# Side-chain swaps in an antibody Fv against an AsnC/Lrp protein

The target was a transcription regulator AsnC/Lrp ligand binding domain-containing protein from Rhodobacterales.

Target sequence: MSTCVFIQIRCKPGTTYKVAEEIALREIHSELYSTSGEYDLLMKLYIPGDEDVGKYINDHLLVIENIERSLTTMTFKVF

Starting Fv, with heavy (HC) and light (LC) chains each numbered sequentially: VH: QVQLVQSGAEVKKPGASVKVSCKAFGYTFTDHFMHWVRQAPGQGLEWVGWIRPIIGLTNYAQKFQGRVTMTRDTSISTAYMELSRLRSDDTAVYYCARISYESEGLDIWGQGTMVTVSS VL: DIQMTQSPSSVSASVGDRVTIACRASESVGNDLNWYQQRPGKAPQLLIYAASNLESGVPSRFSGSGSGTDFTLTINSLQPEDFATYYCQQRYSKSRTFGGGTKLEIK

Computed backbone of the complex, before any changes:
């Protein structure tokens, strides 16, 4: 069983599309959008239920260059 | 029901090109990456690449870079793989397979398309 | 590319037996390892994802274990429908390398 999470990503100025392409090449998301505001990208992904969420994000997302910060929102129930 | 339906078998001569189609049914085509995997007769599985249908981004195995082109037509929920400059060792069954975003595994496969390259 | 080595290349077993199939990666792939079953003349089917998670509809007699470089698929109490070829696949790197396969035959 996998855990659905949402991640907001702030990119180094001028690099948002480069970061988005790297995310897609790693095939780590079900949905990925460019956004306005304090963050540049909003990502929806599923993490296998027996994985440490923080380790998974570090190993698969935060290795990508030009990510300045991220904010992970855990989900619990679908309505 | 969720399924992938591929085009029929092809016989080609060396140096030609082949284009295999894969039509998706029963799910939102643009929500899932589509992979292509081939299998030579009596051999194991070999990953060819993938396409992200919503934007057309592709990723190819190095062995096929420069000879393979993956495209899609989102209006008919169909992915394509074209392989050029065919050689006899390109003879294989070519599968399309969708990735599950929940498991990150290839959860739905097409029936396969036999491509035979002979002189 | 990360090389995936499966052993044994084939195994003979009887219905009711316990079988273990190994998969070794040339470098760490973490838990990014899937197992597929392919019956003769059919497309592969996903069995196990992220090393140890059963795909929906897969019988509980299948299990996966391991992480890093060494992975194992175990089938407890073999059934007639389990005689097939089994493939591991890593998805850690941008290349999605399969192992060479293990053919499970009836004794």
């Amino acid at each position: 069983m996998s855990t659905c999470v949402f991640i907001q990503i702030r990119c180094k100025p001028g690099t948002t599309y480069k970061v988005a392409e790297e995310i897609a090449l790693r095939e780590i998301h079900s949905e990925l959008y460019s956004t306005s505001g304090e963050y540049d990208l909003l990502m929806k992904l599923y993490i296998p239920g027996d994985e440490d969420v923080g380790k998974y994000i570090n190993d698969h997302l935060l290795v990508i260059e030009n990510i300045e910060r991220s904010l992970t929102t855990m989900t619990f129930k679908v309505f | 029901q969720v399924q992938l339906v591929q085009s029929g078998a092809e016989v080609k001569k060396p140096g030609a090109s082949v284009k295999v189609s894969c039509k998706a049914f029963g799910y939102t085509f643009t929500d899932h990456f589509m992979h292509w995997v081939r299998q030579a007769p009596g051999q194991g599985l070999e990953w060819v690449g993938w396409i992200r249908p919503i934007i057309g981004l592709t990723n190819y195995a190095q062995k096929f870079q420069g000879r393979v082109t993956m495209t899609r037509d989102t209006s008919i929920s169909t992915a394509y793989m074209e392989l050029s400059r065919l050689r006899s060792d390109d003879t294989a069954v070519y599968y399309c397979a969708r990735i599950s975003y929940e498991s990150e595994g290839l959860d739905i496969w097409g029936q396969g398309t036999m491509v035979t390259v002979s002189s | 590319d990360i090389q995936m080595t499966q052993s044994p290349s084939s195994v003979s077993a009887s219905v009711g037996d316990r079988v273990t199939i190994a998969c070794r990666a040339s470098e760490s792939v973490g838990n990014d390892l899937n197992w597929y079953q392919q019956r003769p003349g059919k497309a592969p089917q996903l069995l196990i994802y992220a090393a140890s998670n059963l795909e929906s509809g897969v019988p509980s007699r299948f299990s996966g274990s391991g992480s890093g470089t060494d992975f194992t698929l175990t089938i407890n109490s073999l059934q007639p429908e389990d005689f097939a070829t089994y493939y591991c696949q890593q998805r850690y790197s941008k290349s999605r390398t399969f192992g060479g396969g293990t053919k499970l035959e009836i004794k």

All structures and outcomes here were predicted by a model, and none was checked by experiment.

## CDR-H3 and the light-chain loops

The first design was HC E102Y, in CDR-H3, where the glutamate lay against target Y46 and hydrogen-bonded through its backbone to target S2. The model estimated that the swap diminished binding, so the starting Fv remained the current lead. The variant could not be placed reliably on the target, and poor room for a ring was only a guess at the cause.

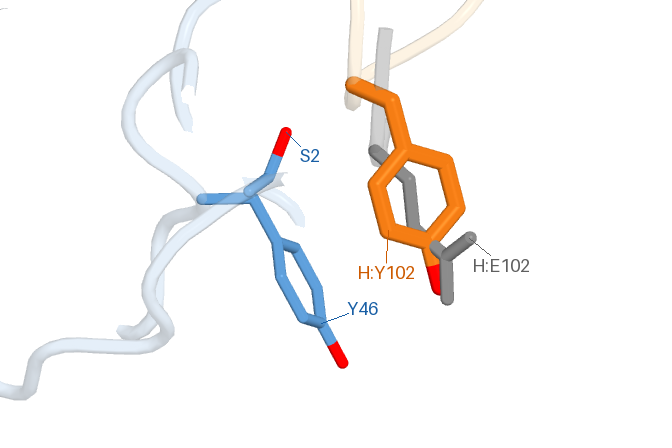
HC E102Y near target S2 and Y46, with the old side chain in gray, the new one in orange and target residues in blue. The close-ups each come from a single predicted structure, whose polar contacts are dashed; the text goes by what most predictions agree on, which may be fewer bonds.

LC R96K changed a CDR-L3 arginine that formed a salt bridge with target E27. Its predicted effect was unfavorable for binding, and it was dropped. There was no trustworthy complex to inspect. Since lysine kept the charge, the reach or hydrogen-bonding geometry of arginine probably mattered.

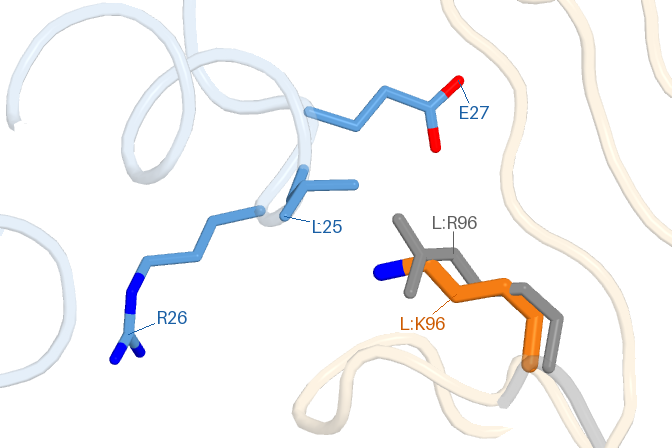
LC R96K with target L25, R26 and E27.

Next came LC A50L, at a CDR-L2 alanine resting on target P48. The modelled hold on the target was looser, so alanine stayed. The binding mode was again uncertain, but leucine may have been too bulky for a spot that a methyl group filled.

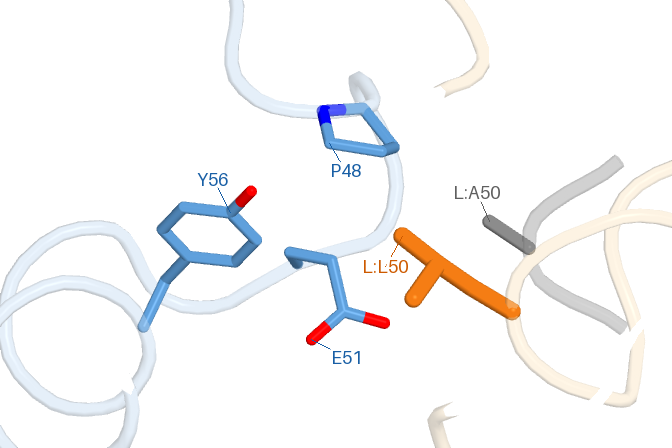
LC A50L with target P48, E51 and Y56.

HC E102F returned to the glutamate beside target S2 and Y46. Were it adopted, the model predicted, the target would be held far more weakly. It gave no dependable structure and was discarded. With both tyrosine and phenylalanine faring badly, the likely problem was the added ring or the missing glutamate, not the hydroxyl.

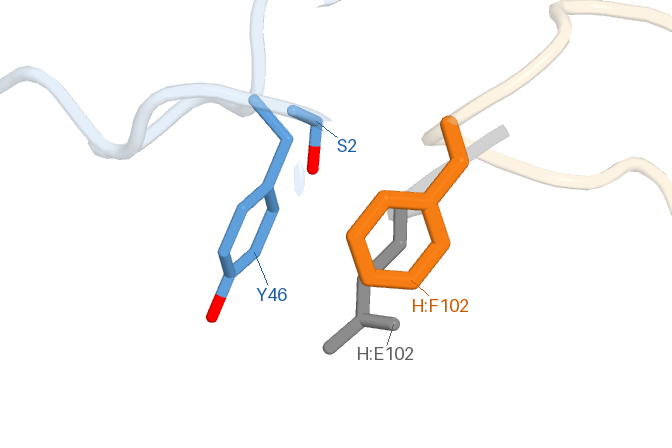
HC E102F with target S2 and Y46.

## CDR-L1 and the target's D50 and E51

LC N31R replaced a CDR-L1 asparagine that touched and hydrogen-bonded to target E51. The model estimated that this boosted binding, and the design became the current lead. The arginine still lay against target E51 and formed salt bridges with both it and target D50. A long, positive side chain probably complemented this acidic pair better than a short, neutral amide.

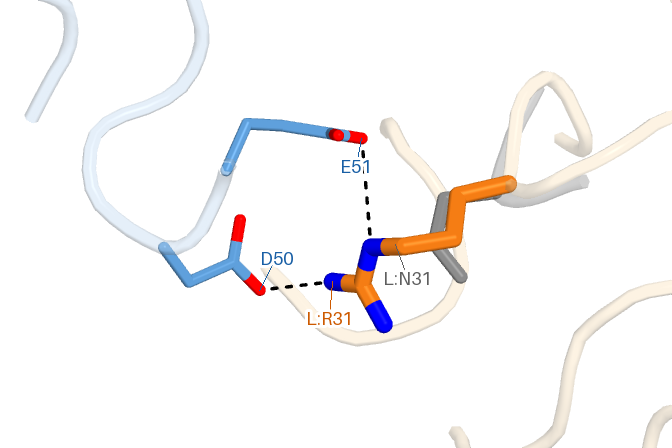
LC N31R with target D50 and E51.

## The heavy chain along target A24 to H29

HC F33Y added a hydroxyl to a CDR-H1 ring that sat against target E27 and H29. The computed effect was favorable for binding, and the swap was carried forward. Tyrosine kept those contacts, touched target A24 and hydrogen-bonded to its backbone. The gain likely came from adding a polar anchor without giving up the ring's packing.

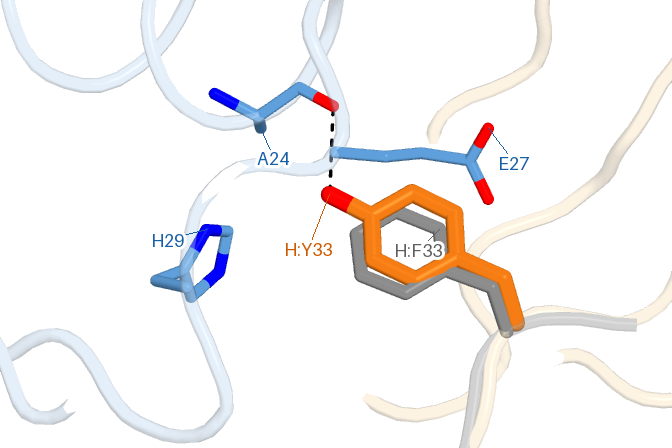
HC F33Y with target A24, E27 and H29.

The next change was HC E104F, at a CDR-H3 glutamate that hydrogen-bonded to target Y56. The predicted hold was tighter, making this the current lead. Phenylalanine settled against target E27, I28 and H29. Burying that surface apparently outweighed losing both the old hydrogen bond and a salt bridge between LC R91 and target E27.

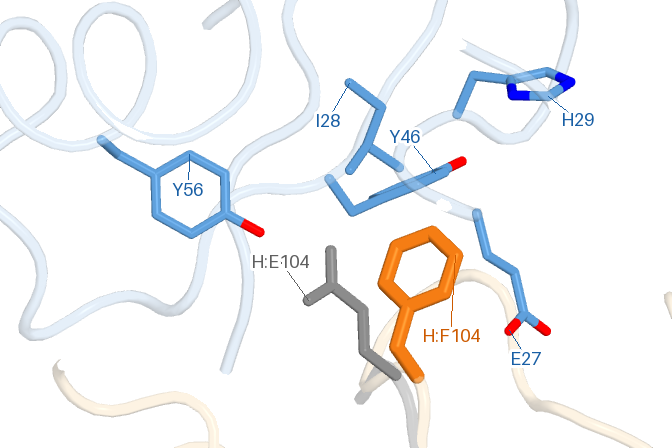
HC E104F with target E27, I28, H29, Y46 and Y56.

## CDR-H3 and the light-chain contact at target H60

HC E102V + LC D32H altered the glutamate at target S2 and Y46 along with a CDR-L1 aspartate that touched and hydrogen-bonded to target H60. With this pair, the target was expected to be held far more weakly, and neither swap was kept. Valine still met target Y46 but lost the backbone bond to target S2, histidine preserved the contacts with target H60, and HC Y33 gained packing against target A24. Removing two negative charges may have hurt, but the blame could not be divided.

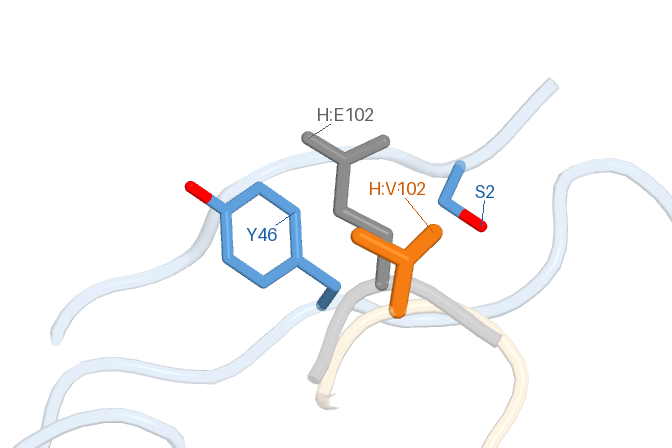
HC E102V with target S2 and Y46.

HC I99R replaced a CDR-H3 isoleucine that only grazed target E27. By the model's estimate, binding hardly changed, so the current lead stood. Arginine hydrogen-bonded to the backbone of target E27 and H29, and HC Y101 gained a backbone bond to target S30. Meanwhile HC E102 lost its bond to target S2 and HC F104 came off target E27, so gains and losses may have cancelled.

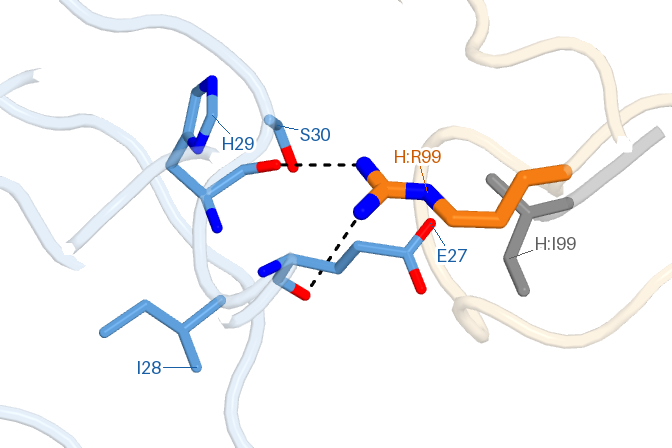
HC I99R with target E27, I28, H29 and S30.

LC D32A trimmed the aspartate bonded to target H60. The predicted effect on binding was unfavorable, and the design was set aside. Alanine scarcely reached the histidine, and the lost hydrogen bond and charge were plausible causes. LC K94 also moved against target R26, bringing two positive charges together.

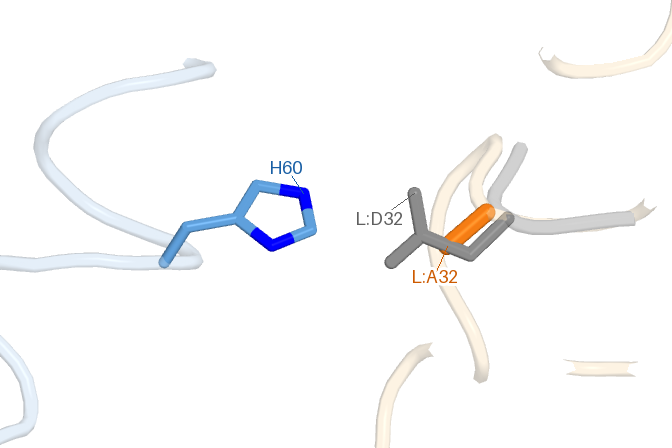
LC D32A with target H60.

## CDR-H2, CDR-L3 and CDR-L2

HC L57Q + LC R91Y changed a CDR-H2 leucine that brushed target E21, A24 and L25, and a CDR-L3 arginine that hydrogen-bonded to the backbone of target E27. The computed hold was looser, so both were dropped. Glutamine made the same faint contacts as leucine, tyrosine found no lasting partner, and HC F104 lost its packing against target E27 and H29. The contacts suggested a disturbance around the LC swap, though neither swap was tested alone.

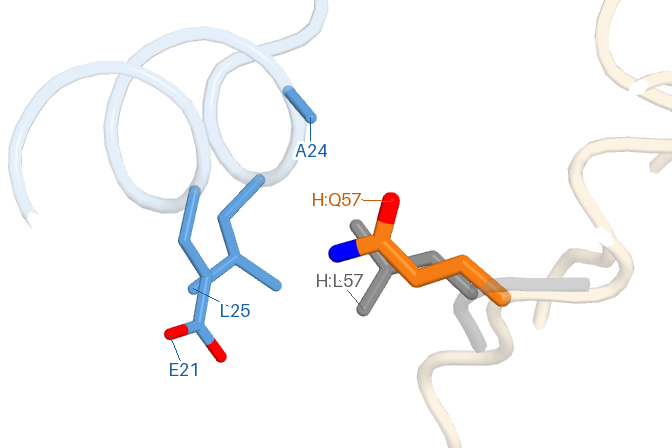
HC L57Q with target E21, A24 and L25.

LC N53W replaced a CDR-L2 asparagine that hydrogen-bonded to target D50. If it were adopted, the model indicated, the target would be held about equally tightly, and it was not taken up. Tryptophan covered target M1, G49 and D50, but LC R31 lost its salt bridge to target E51, and HC F104 shifted from target E27 and H29 toward P48. The extra surface seemed only to offset what it disrupted.

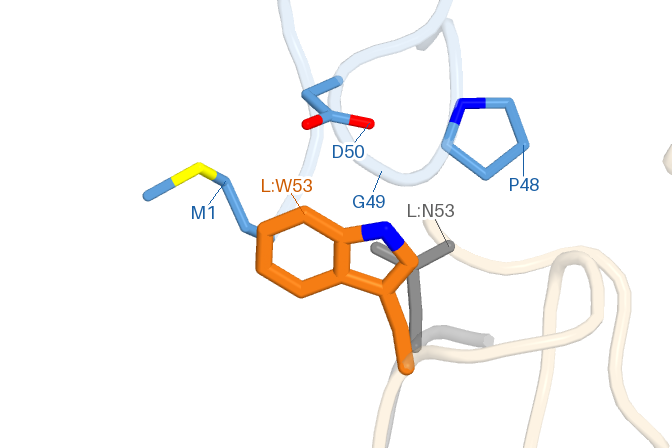
LC N53W with target M1, P48, G49 and D50.

## Around target Y46 and H60

HC E102D shortened the glutamate at target S2 and Y46 by one methylene. The model estimated that this diminished binding, so glutamate stayed. Aspartate kept the charge and the backbone bond but no longer reached target Y46. Taken with the other replacements here, this suggested that the position needed glutamate's particular mix of length, flexibility and charge.

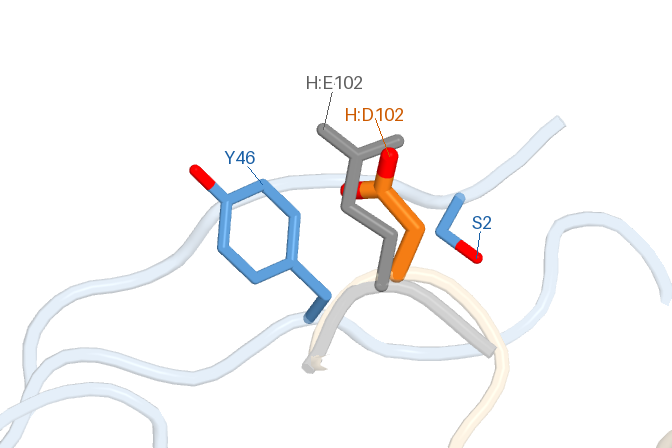
HC E102D with target S2 and Y46.

HC Y101F removed the hydroxyl from a CDR-H3 ring lying against target S30 and Y46. The predicted effect was neutral for binding, and tyrosine was retained. Phenylalanine made the same contacts, implying that the ring did most of the work in this background.

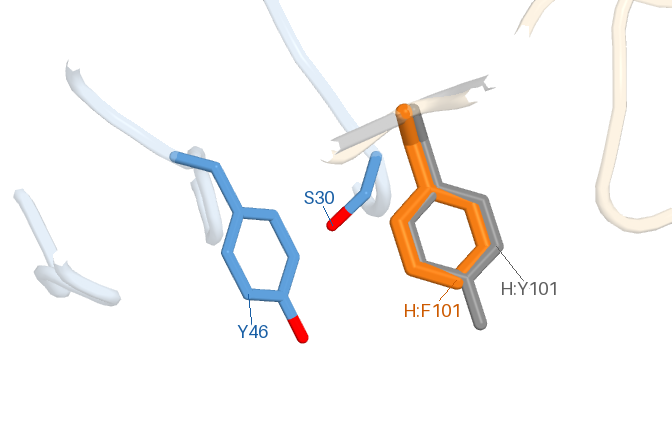
HC Y101F with target S30 and Y46.

LC D32N turned the aspartate at target H60 into a neutral amide of similar size. The modelled hold was far looser, and the swap was rejected. Asparagine still touched and hydrogen-bonded to the histidine, so the contacts did not explain the drop. Negative charge was the likeliest requirement, since every design that removed it here fared worse.

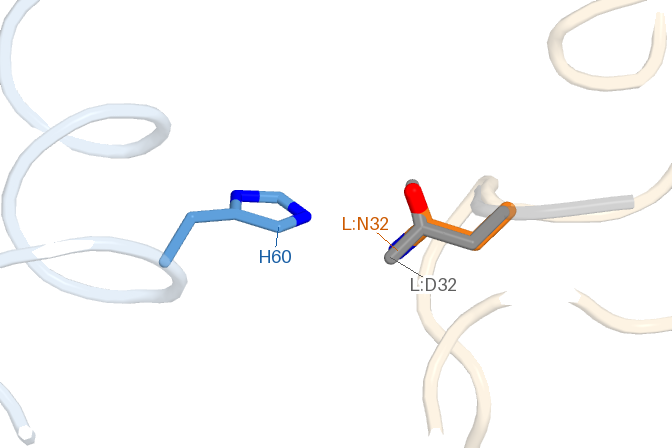
LC D32N with target H60.

## The heavy chain at target E27 and H29

HC R52L + HC I99R replaced a CDR-H2 arginine that hydrogen-bonded to target H29, together with the isoleucine grazing target E27. With both adopted, the target was predicted to be held far more tightly, and this became the current lead.

HC L52 only skimmed target A24 and H29, while HC R99 bonded to the backbone of target E27 and H29. The neighboring gains and losses seen with HC I99R alone recurred, and HC L57 now also settled onto target E21 and L25. Because HC I99R alone had been neutral, the gain depended on HC R52L, either by itself or through the pairing. One possible reason was that removing the old arginine relieved crowding or repulsion with the new one near target H29.

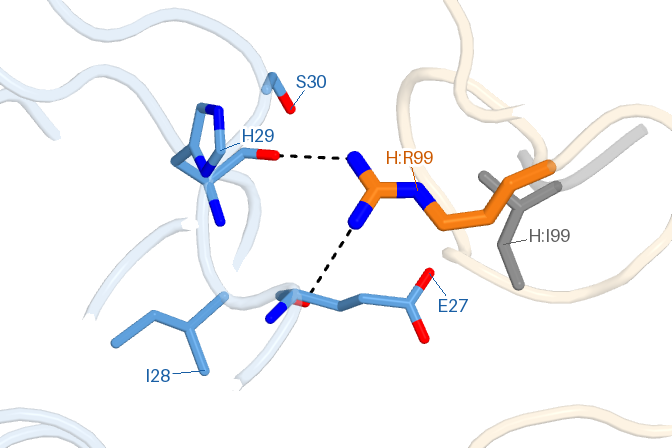
HC I99R with target E27, I28, H29 and S30.

## The light chain at target M1, D50 and E27

LC Y49H + LC S52A changed a framework tyrosine in faint contact with target M1 and S2, and a CDR-L2 serine that hydrogen-bonded to target D50. The model estimated that binding was essentially unchanged, so the current lead stayed. Histidine made no persistent contact, alanine hardly reached target D50, and HC E102 gained a hydrogen bond to target S2. Either the old contacts were worth little or the new bond compensated.

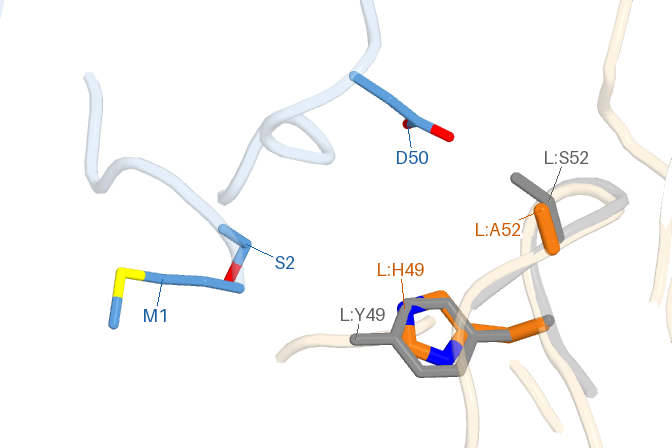
LC Y49H + LC S52A with target M1, S2 and D50.

LC R91K replaced the arginine bonded to the backbone of target E27. Its computed effect on binding was neutral, and it was not carried forward. Lysine had no stable contact with the target, but HC R99 picked up a salt bridge to target E27, which may have covered the loss.

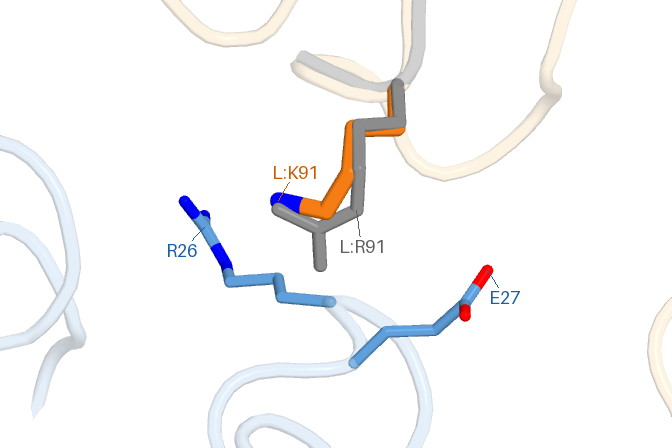
LC R91K with target R26 and E27.

## The whole interface

The best design was HC F33Y + HC R52L + HC I99R + HC E104F + LC N31R. It was predicted to bind far better than the starting Fv, and its interface was modelled with confidence.

Final sequence: VH: QVQLVQSGAEVKKPGASVKVSCKAFGYTFTDHYMHWVRQAPGQGLEWVGWILPIIGLTNYAQKFQGRVTMTRDTSISTAYMELSRLRSDDTAVYYCARRSYESFGLDIWGQGTMVTVSS VL: DIQMTQSPSSVSASVGDRVTIACRASESVGRDLNWYQQRPGKAPQLLIYAASNLESGVPSRFSGSGSGTDFTLTINSLQPEDFATYYCQQRYSKSRTFGGGTKLEIK

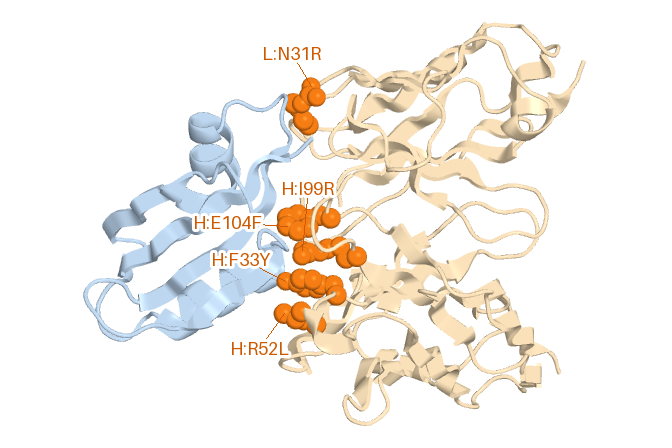
The final complex, with the target in pale blue, the binder in pale orange and side chains that differ from the start as orange spheres.

The predictions favored a binder built around target E27. LC R96 and HC H35 engaged its side chain, while HC R99 and LC R91 bonded to its backbone. Aromatic rings suited the surrounding surface: tyrosine at HC 33 to reach the backbone of target A24, phenylalanine at HC 104 over target I28 to S30, and a ring at HC 101 against target Y46. HC W50 and HC L57 covered the target helix at A24 and L25, and arginine at HC 99 came out ahead only alongside leucine at HC 52.

Elsewhere, the model preferred arginine at LC 31 facing target D50 and E51, aspartate at LC 32 facing target H60, glutamate at HC 102 against target Y46, and a small residue at LC 50 against target P48. It tolerated the swaps tried at LC 49, 52 and 53, as well as lysine at LC 91. It disfavored neutralizing LC D32, enlarging LC A50 to leucine, putting lysine at LC 96, and making HC E102 shorter or aromatic.